Reading an Antibody Interface One Trial at a Time

The target is an ArnR1-like winged helix-turn-helix domain-containing protein from a Nitrososphaerota archaeon.

Target sequence: MIRRSKLEVFMDIMKVVAEEREMRRTRIMYKANLAWKVLNEALDSMEKRGMLQSEETPSGVFVKLTPTGKEILDRFCEVESVFVERTDAAIQLMYPTTKMNALR

Starting antibody Fv, heavy chain (H:) and light chain (L:), each numbered sequentially: VH: EVQLVESGGGLVQPGGSLRLSCAASGFTFSDYYMHWVRQATGKGLEWVSGINDKGKTFYPDSVKGRFTISRENAKNSLYLQMNSLRAGDTAVYYCARVILLYNGPFYYIDVWGQGTTVTVSS VL: DIQMTQSPSTLSASVGDRVTITCRASQSVHGFLAWYQQKPGKAPKLLIYKASTLQSGVPSRFSGSGSGTEFTLTISSLQPDDFATYYCKQGVSFGTFGQGTKVEIK

In silico complex, binder last:
Amino acid sequence: MIRRSKLEVFMDIMKVVAEEREMRRTRIMYKANLAWKVLNEALDSMEKRGMLQSEETPSGVFVKLTPTGKEILDRFCEVESVFVERTDAAIQLMYPTTKMNALR
Amino acid sequence: EVQLVESGGGLVQPGGSLRLSCAASGFTFSDYYMHWVRQATGKGLEWVSGINDKGKTFYPDSVKGRFTISRENAKNSLYLQMNSLRAGDTAVYYCARVILLYNGPFYYIDVWGQGTTVTVSS
Amino acid sequence: DIQMTQSPSTLSASVGDRVTITCRASQSVHGFLAWYQQKPGKAPKLLIYKASTLQSGVPSRFSGSGSGTEFTLTISSLQPDDFATYYCKQGVSFGTFGQGTKVEIK
Repeated sequence: MIRRSKLEVFMDIMKVVAEEREMRRTRIMYKANLAWKVLNEALDSMEKRGMLQSEETPSGVFVKLTPTGKEILDRFCEVESVFVERTDAAIQLMYPTTKMNALR
Repeated sequence: EVQLVESGGGLVQPGGSLRLSCAASGFTFSDYYMHWVRQATGKGLEWVSGINDKGKTFYPDSVKGRFTISRENAKNSLYLQMNSLRAGDTAVYYCARVILLYNGPFYYIDVWGQGTTVTVSS
Repeated sequence: DIQMTQSPSTLSASVGDRVTITCRASQSVHGFLAWYQQKPGKAPKLLIYKASTLQSGVPSRFSGSGSGTEFTLTISSLQPDDFATYYCKQGVSFGTFGQGTKVEIK
């Protein structure tokens, strides 16, 4: 397994959690391919920073992005896309370039 | 030396109420999640309520609004108030100590009480 | 939510037999599965937690294995004291036990 940086781990978790309105911690571990200790440390750090929130329910412990977390993820994905080659003019015609705030 | 002892079971008519108690000893009661689990005669195990170490309560839909779990940490006691009882609530009720593996969210029961029998019959 | 299915529901065996009980989860529970033994008229007793770790005082003839969605409880040489009903329970939520496997004398 290739080790990820802490930033990569945080972004992978946020991308996974964003796939659904809320996601069980065990499902996050599976989809992000993380050991429990690494996942728990990352989630605690991100919660302290206000990016995620957790709720303990009878069906498990569920995690969702806060509005702040979603904004951070959106900004990060916009920065990432600057360094990805884009050669498909048809994509731009279907999804015209807009200001970063408008992508929300 | 860890012990859980249930009491308060009995015969009650449909629509009636009972209050179950569980006396805990041999451990720091306030540090643990506690559950109630029931078993109808000849049937499997069914979780029916939980309370965490901070007093937050949890219920399945089958008993929500009818059952209330509570704890008195100073008395090492767990309770289950059961209202609006139905024939389907007839079971042996177990008090259970729950362990949080790796500080959560993984749970298992390591100690069970002997059970107390609740019979709901007209 | 997570469904737990045990097989078989009932198993007839003789003293000395090797017995295997299977528990399957509808989603991965990783290694977080417990096995419980219950004798008639008695409370359940924890045998195994974390899929394969024996609880203190449990005889070494009991073993557990598996991860993800499929788990087994094995009794290497069945003893008279082992005739009981066995339940699995996943540890990622509060309320999901398997339906039980009754081990009876043949």

Every structure and outcome described here is computed by a model; none has been measured in a laboratory.

1. Trial 1. Problem: In the parent, H:Y33 (CDR-H1) hydrogen-bonds to the target's E56 and rests against it. H:N52 (CDR-H2) grazes E56, and L:Q27 (CDR-L1) brushes the target's R24. What do H:Y33D + H:N52Y + L:Q27R do together? Solution: Predicted affinity falls sharply, and the model offers no trustworthy pose, so there are no new contacts to read. A likely factor is charge: H:Y33D puts an acid where a tyrosine met the acidic E56. The parent is unchanged.

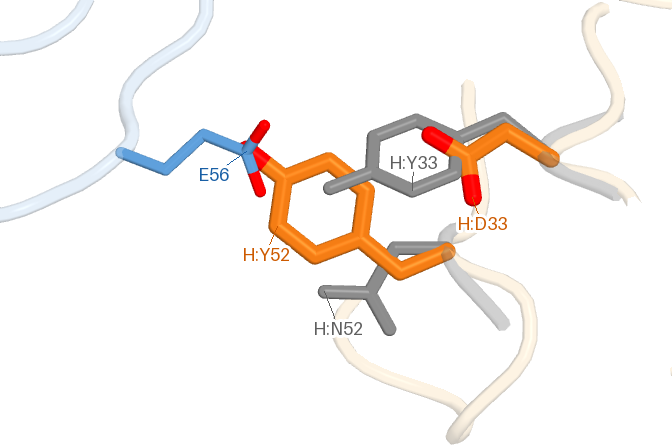
H:Y33D and H:N52Y near the target's E56, laid onto the parent's pose, with old side chains gray, new ones orange and target residues blue. Dashes in these pictures mark polar contacts in a single prediction; some don't hold up in repeat predictions, and the text doesn't count them.

2. Trial 2. Problem: Two neighbors in CDR-L1 change, L:G31E + L:F32L. L:G31 has no lasting contact with the target, while L:F32 sits against the target's W36. Can a leucine do the phenylalanine's job? Solution: The pair is predicted to stabilize the complex, and it becomes the new parent. L:L32 now rests against both T26 and W36, and L:E31 brushes W36, although L:H30 loses its contact with M29. The second contact made by the greasy leucine may help, but the two mutations are not separated.

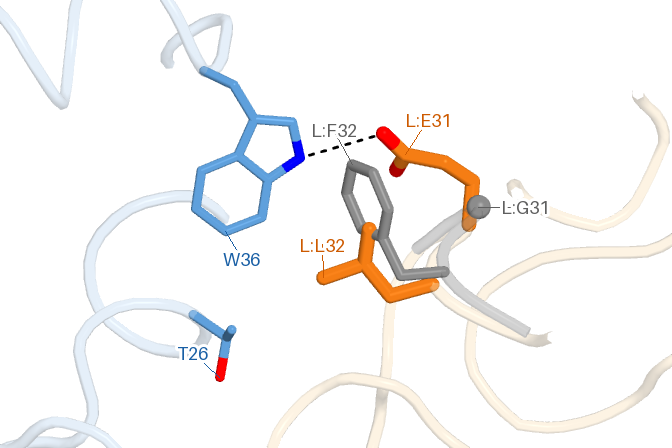
L:F32L and L:G31E beside the target's T26 and W36.

3. Trial 3. Problem: H:F58 (CDR-H2) covers the target's E56, T57 and P58. In CDR-H3, H:Y102 lies against W36 and makes a backbone hydrogen bond to N40, while H:P105 touches R25 and V61. How does the interface take H:F58K + H:Y102T + H:P105Q? Solution: It is strongly destabilized in the prediction, with no reliable pose. All three mutations trade nonpolar or aromatic surface for more polar side chains, which probably costs buried packing. The parent stays.

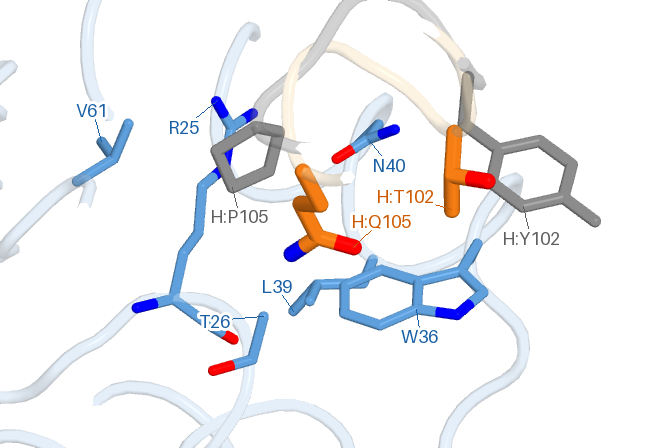
H:P105Q and H:Y102T near the target's R25, T26, W36, L39, N40 and V61, laid onto the parent's pose.

4. Trial 4. Problem: H:Y107 (CDR-H3) hydrogen-bonds to the target's E56, and L:L32 rests against T26 and W36. What follows from H:Y107E + L:L32I? Solution: A large drop in predicted affinity, again without a dependable pose. Glutamate near E56 sets two negative charges close together, a plausible cause, though the share owed to L:L32I is unknown. The mutations are dropped.

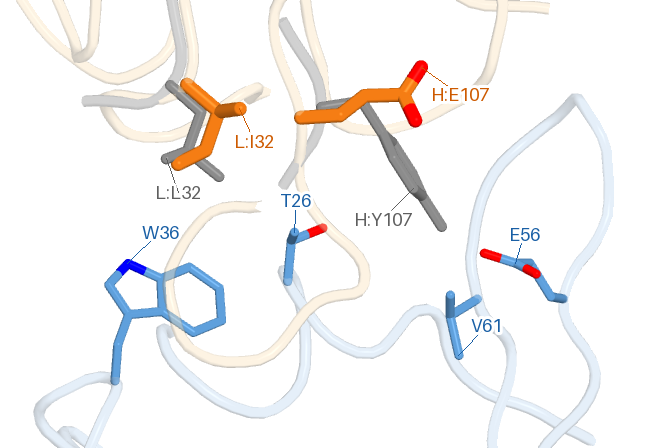
H:Y107E and L:L32I near the target's T26, W36, E56 and V61, laid onto the parent's pose.

5. Trial 5. Problem: H:F58L + H:F106L swaps two phenylalanines for leucines. H:F58 covers E56, T57 and P58 of the target, whereas H:F106 (CDR-H3) has no lasting contact in this parent. Is a greasy side chain enough, or does the ring matter? Solution: The pair is predicted to destabilize the complex badly, and no confident placement emerges. Losing the broad aromatic face at H:58 may be to blame, but H:F106L could contribute too. The parent holds.

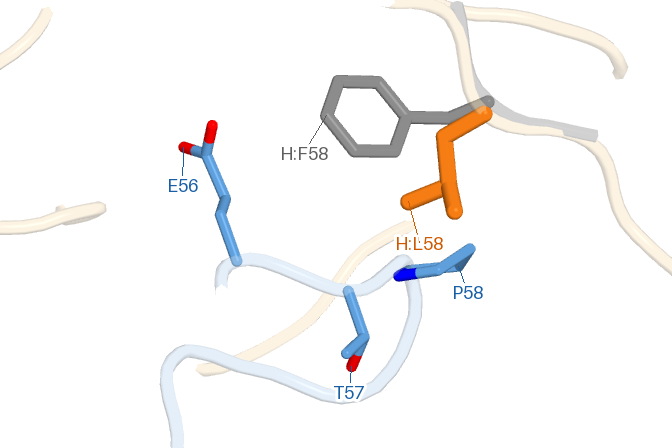
H:F58L near the target's E56, T57 and P58, laid onto the parent's pose.

6. Trial 6. Problem: H:Y102I + L:L32I + L:S93L tests bulk and shape. H:Y102 sits against the target's W36 and bonds to N40 through its backbone, L:L32 meets T26 and W36, and L:S93 (CDR-L3) rests on S59. Will the branched, greasy replacements fit? Solution: Predicted affinity plunges and the pose cannot be trusted. Isoleucine removes the aromatic ring facing W36, one possible reason among three mutations. Nothing is carried forward.

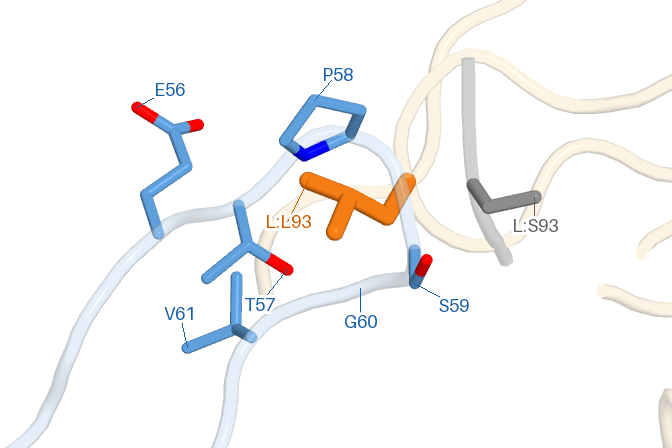
L:S93L near the target's E56, T57, P58, S59, G60 and V61, laid onto the parent's pose.

7. Trial 7. Problem: Consider H:L101K + H:P105M + L:H30Y. H:L101 (CDR-H3) has no lasting target contact, and H:P105 touches R25 and V61. L:H30 (CDR-L1) hydrogen-bonds to the backbone of T26 and rests on T26 and the target's Y30. What does the trio change? Solution: Predicted affinity rises, and all three mutations join the parent. H:M105 gives up V61 but reaches R25, T26, M29 and L39; L:Y30 keeps its packing without the hydrogen bond; H:K101 still contacts nothing. Nearby, H:N103 gains a backbone hydrogen bond to R25 and a contact with N40. Methionine's longer, flexible, nonpolar side chain probably suits this helical surface.

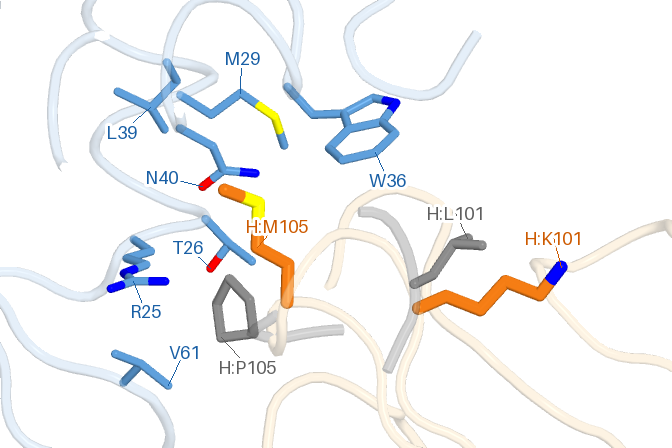
H:P105M and H:L101K near the target's R25, T26, M29, W36, L39, N40 and V61.

8. Trial 8. Problem: H:N103 (CDR-H3) bonds to R25 through its backbone and touches N40, L:Y30 rests on the target's T26 and Y30, and L:V92 (CDR-L3) lies against R24. Does H:N103K + L:Y30D + L:V92L improve on them? Solution: No; the complex is predicted to be less stable, and the parent remains. H:K103 keeps its old contacts and adds a salt bridge with D44, and L:L92 moves from R24 to T26. However, L:D30 only grazes M29. Losing the tyrosine's aromatic packing plausibly outweighs the added charge pair.

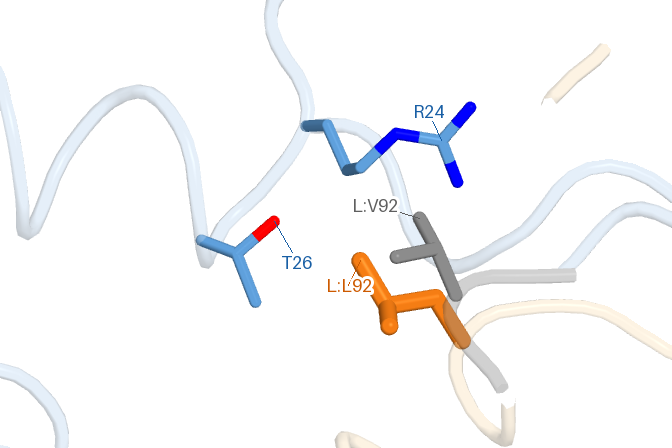
L:V92L near the target's R24 and T26.

9. Trial 9. Problem: H:N52 now hydrogen-bonds to the target's E56, while L:F94 (CDR-L3) rests on P58 and pairs with it backbone to backbone. What does H:N52S + L:F94N cost? Solution: A great deal: predicted affinity falls far below the parent's, which is kept. H:S52 has no lasting contact, while L:N94 retains both kinds of contact with P58. Serine's shorter side chain may not reach E56, and the polar asparagine is a poorer partner for proline.

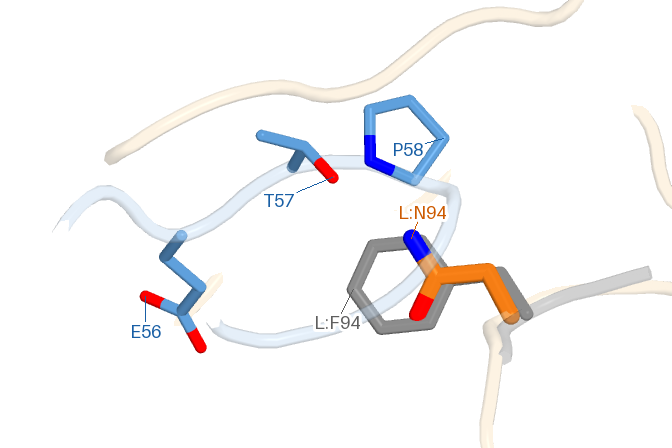
L:F94N near the target's E56, T57 and P58.

10. Trial 10. Problem: L:V92L returns, this time with H:L100S. H:L100 (CDR-H3) has no lasting target contact, and L:V92 rests on R24. Does the company a mutation keep matter? Solution: Here the pair is predicted to stabilize the complex, and both mutations enter the parent. L:L92 touches R24 and T26, H:S100 still touches nothing, and H:M105 gains a backbone hydrogen bond to T26. L:K50 loses its bond to the backbone of L103. Leucine's extra reach is a reasonable explanation, but H:L100S may share the credit.

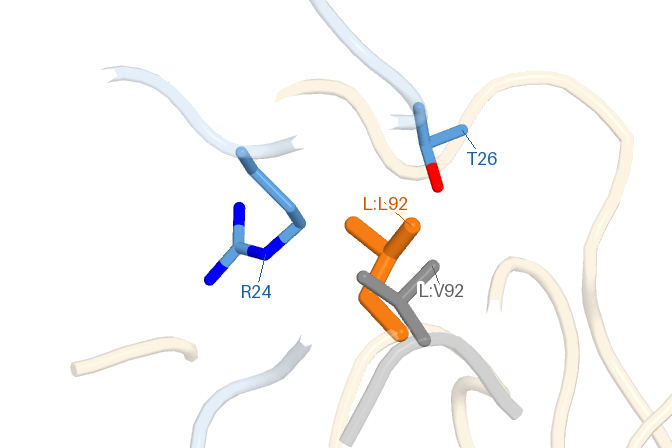
L:V92L near the target's R24 and T26.

11. Trial 11. Problem: H:Y102 sits against the target's W36, and L:F94 holds P58 by packing and backbone pairing. Can H:Y102W + L:F94I, one larger ring and one branched chain, replace them? Solution: Predicted affinity drops steeply, so the parent stands. Both new residues keep the listed contacts, but H:N103 loses its touch on N40. That small loss does not explain so large a fall.

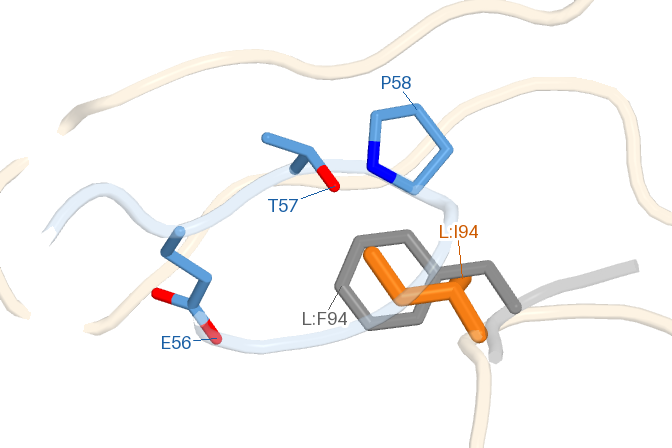
L:F94I near the target's E56, T57 and P58.

12. Trial 12. Problem: The same positions take gentler changes, H:Y102F + L:F94L. The first removes only a hydroxyl from the residue against W36; the second swaps the ring at P58 for leucine. Is that mild enough? Solution: The pair is still predicted to destabilize the complex, though less severely than the last one, and is not adopted. W36 and P58 remain in contact, and H:N103 again leaves N40. Losing the tyrosine's polar group or the phenylalanine's ring may matter; the contacts cannot say which.

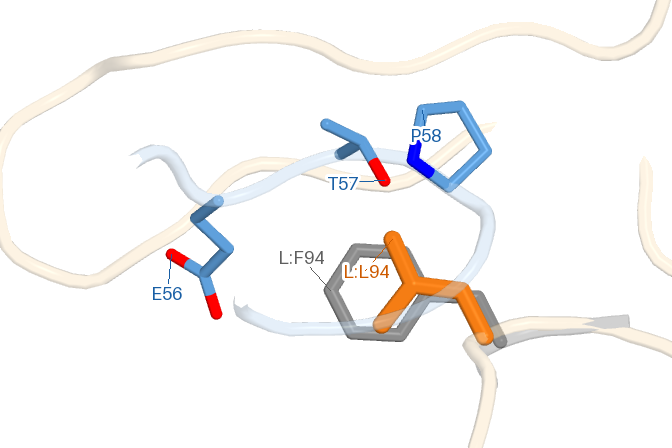
L:F94L near the target's E56, T57 and P58.

13. Trial 13. Problem: H:M105 rests on the target's R25, T26, M29 and L39 and bonds to T26 through its backbone; L:L92 lies on R24 and T26. How does H:M105F + L:L92V compare? Solution: Predicted affinity falls, and the parent is retained. H:F105 keeps the backbone bond and gains W36 and N40, but no longer packs against T26. L:V92 also gives up T26, while L:E31 gains Y30. Less side-chain packing at T26 is a likely cost.

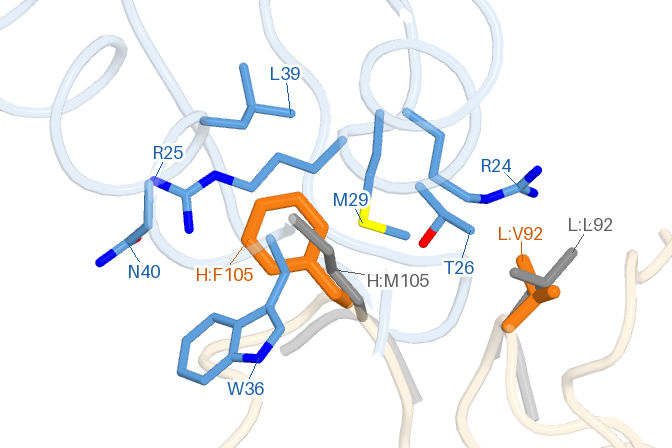
H:M105F and L:L92V near the target's R24, R25, T26, M29, W36, L39 and N40.

14. Trial 14. Problem: H:K56 (CDR-H2) hydrogen-bonds to the backbone of the target's E56, and L:F94 holds P58. Would tyrosines serve better, as H:K56Y + L:F94Y? Solution: The model says not: the complex is predicted to weaken, and the parent stays. L:Y94 keeps P58 and adds a hydrogen bond to E56, and H:N103 gains one to N40, but H:Y56 has no lasting contact. Losing the lysine's polar link may outweigh those gains.

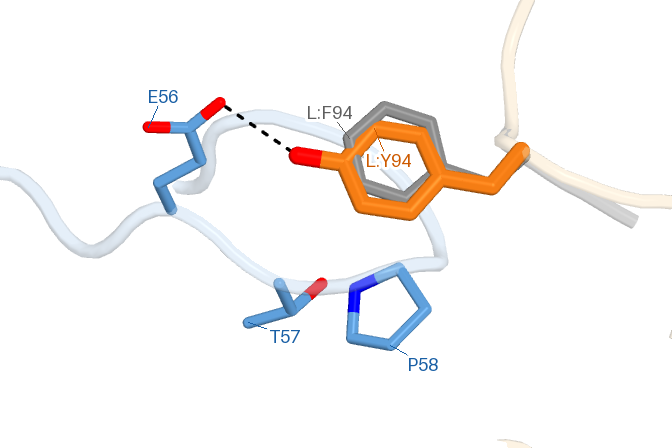
L:F94Y near the target's E56, T57 and P58.

15. Trial 15. Problem: H:Y107 hydrogen-bonds to the target's E56, L:Y30 rests on T26 and Y30, and L:F94 holds P58. What remains after H:Y107P + L:Y30A + L:F94L? Solution: Predicted affinity collapses, with no usable pose. Proline lacks the tyrosine's hydroxyl and alanine lacks its ring, so lost polar and aromatic contacts are a fair guess. The parent is unchanged.

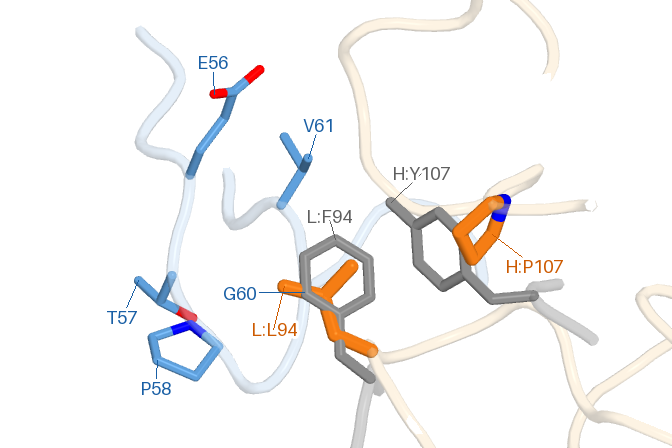
L:F94L and H:Y107P near the target's E56, T57, P58, G60 and V61.

The overall best is the design from trial 10, predicted to bind far better than the start. It carries H:L100S, H:L101K, H:P105M, L:H30Y, L:G31E, L:F32L and L:V92L.

Final design: VH: EVQLVESGGGLVQPGGSLRLSCAASGFTFSDYYMHWVRQATGKGLEWVSGINDKGKTFYPDSVKGRFTISRENAKNSLYLQMNSLRAGDTAVYYCARVISKYNGMFYYIDVWGQGTTVTVSS VL: DIQMTQSPSTLSASVGDRVTITCRASQSVYELLAWYQQKPGKAPKLLIYKASTLQSGVPSRFSGSGSGTEFTLTISSLQPDDFATYYCKQGLSFGTFGQGTKVEIK

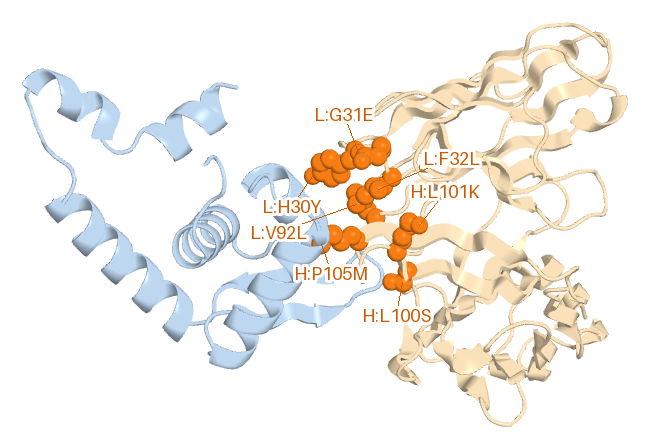
The whole final complex, with the target pale blue, the binder pale orange and the side chains that differ from the start shown as orange spheres.

What this target wants from a binder

Every trial combines mutations, so these lessons are tendencies in the predictions, not isolated effects. Around the target's E56, they favor keeping polar partners without negative charge: tyrosine at H:33 and H:107, asparagine at H:52 and lysine at H:56. Beside P58, they favor phenylalanine at H:58 and L:94; every replacement tried there sits in a losing combination, even where the contacts survive.

Along the helices, the predictions favor nonpolar reach toward T26: methionine at H:105, and leucine at L:32 and L:92, although leucine at L:92 also appears in one losing set. Tyrosine at L:30 looks better than aspartate or alanine, and tyrosine at H:102 suits W36 better than any substitute tried. Avoid acids facing E56, polar swaps on the greasy patches, and the assumption that a preserved or added contact guarantees a stronger predicted complex.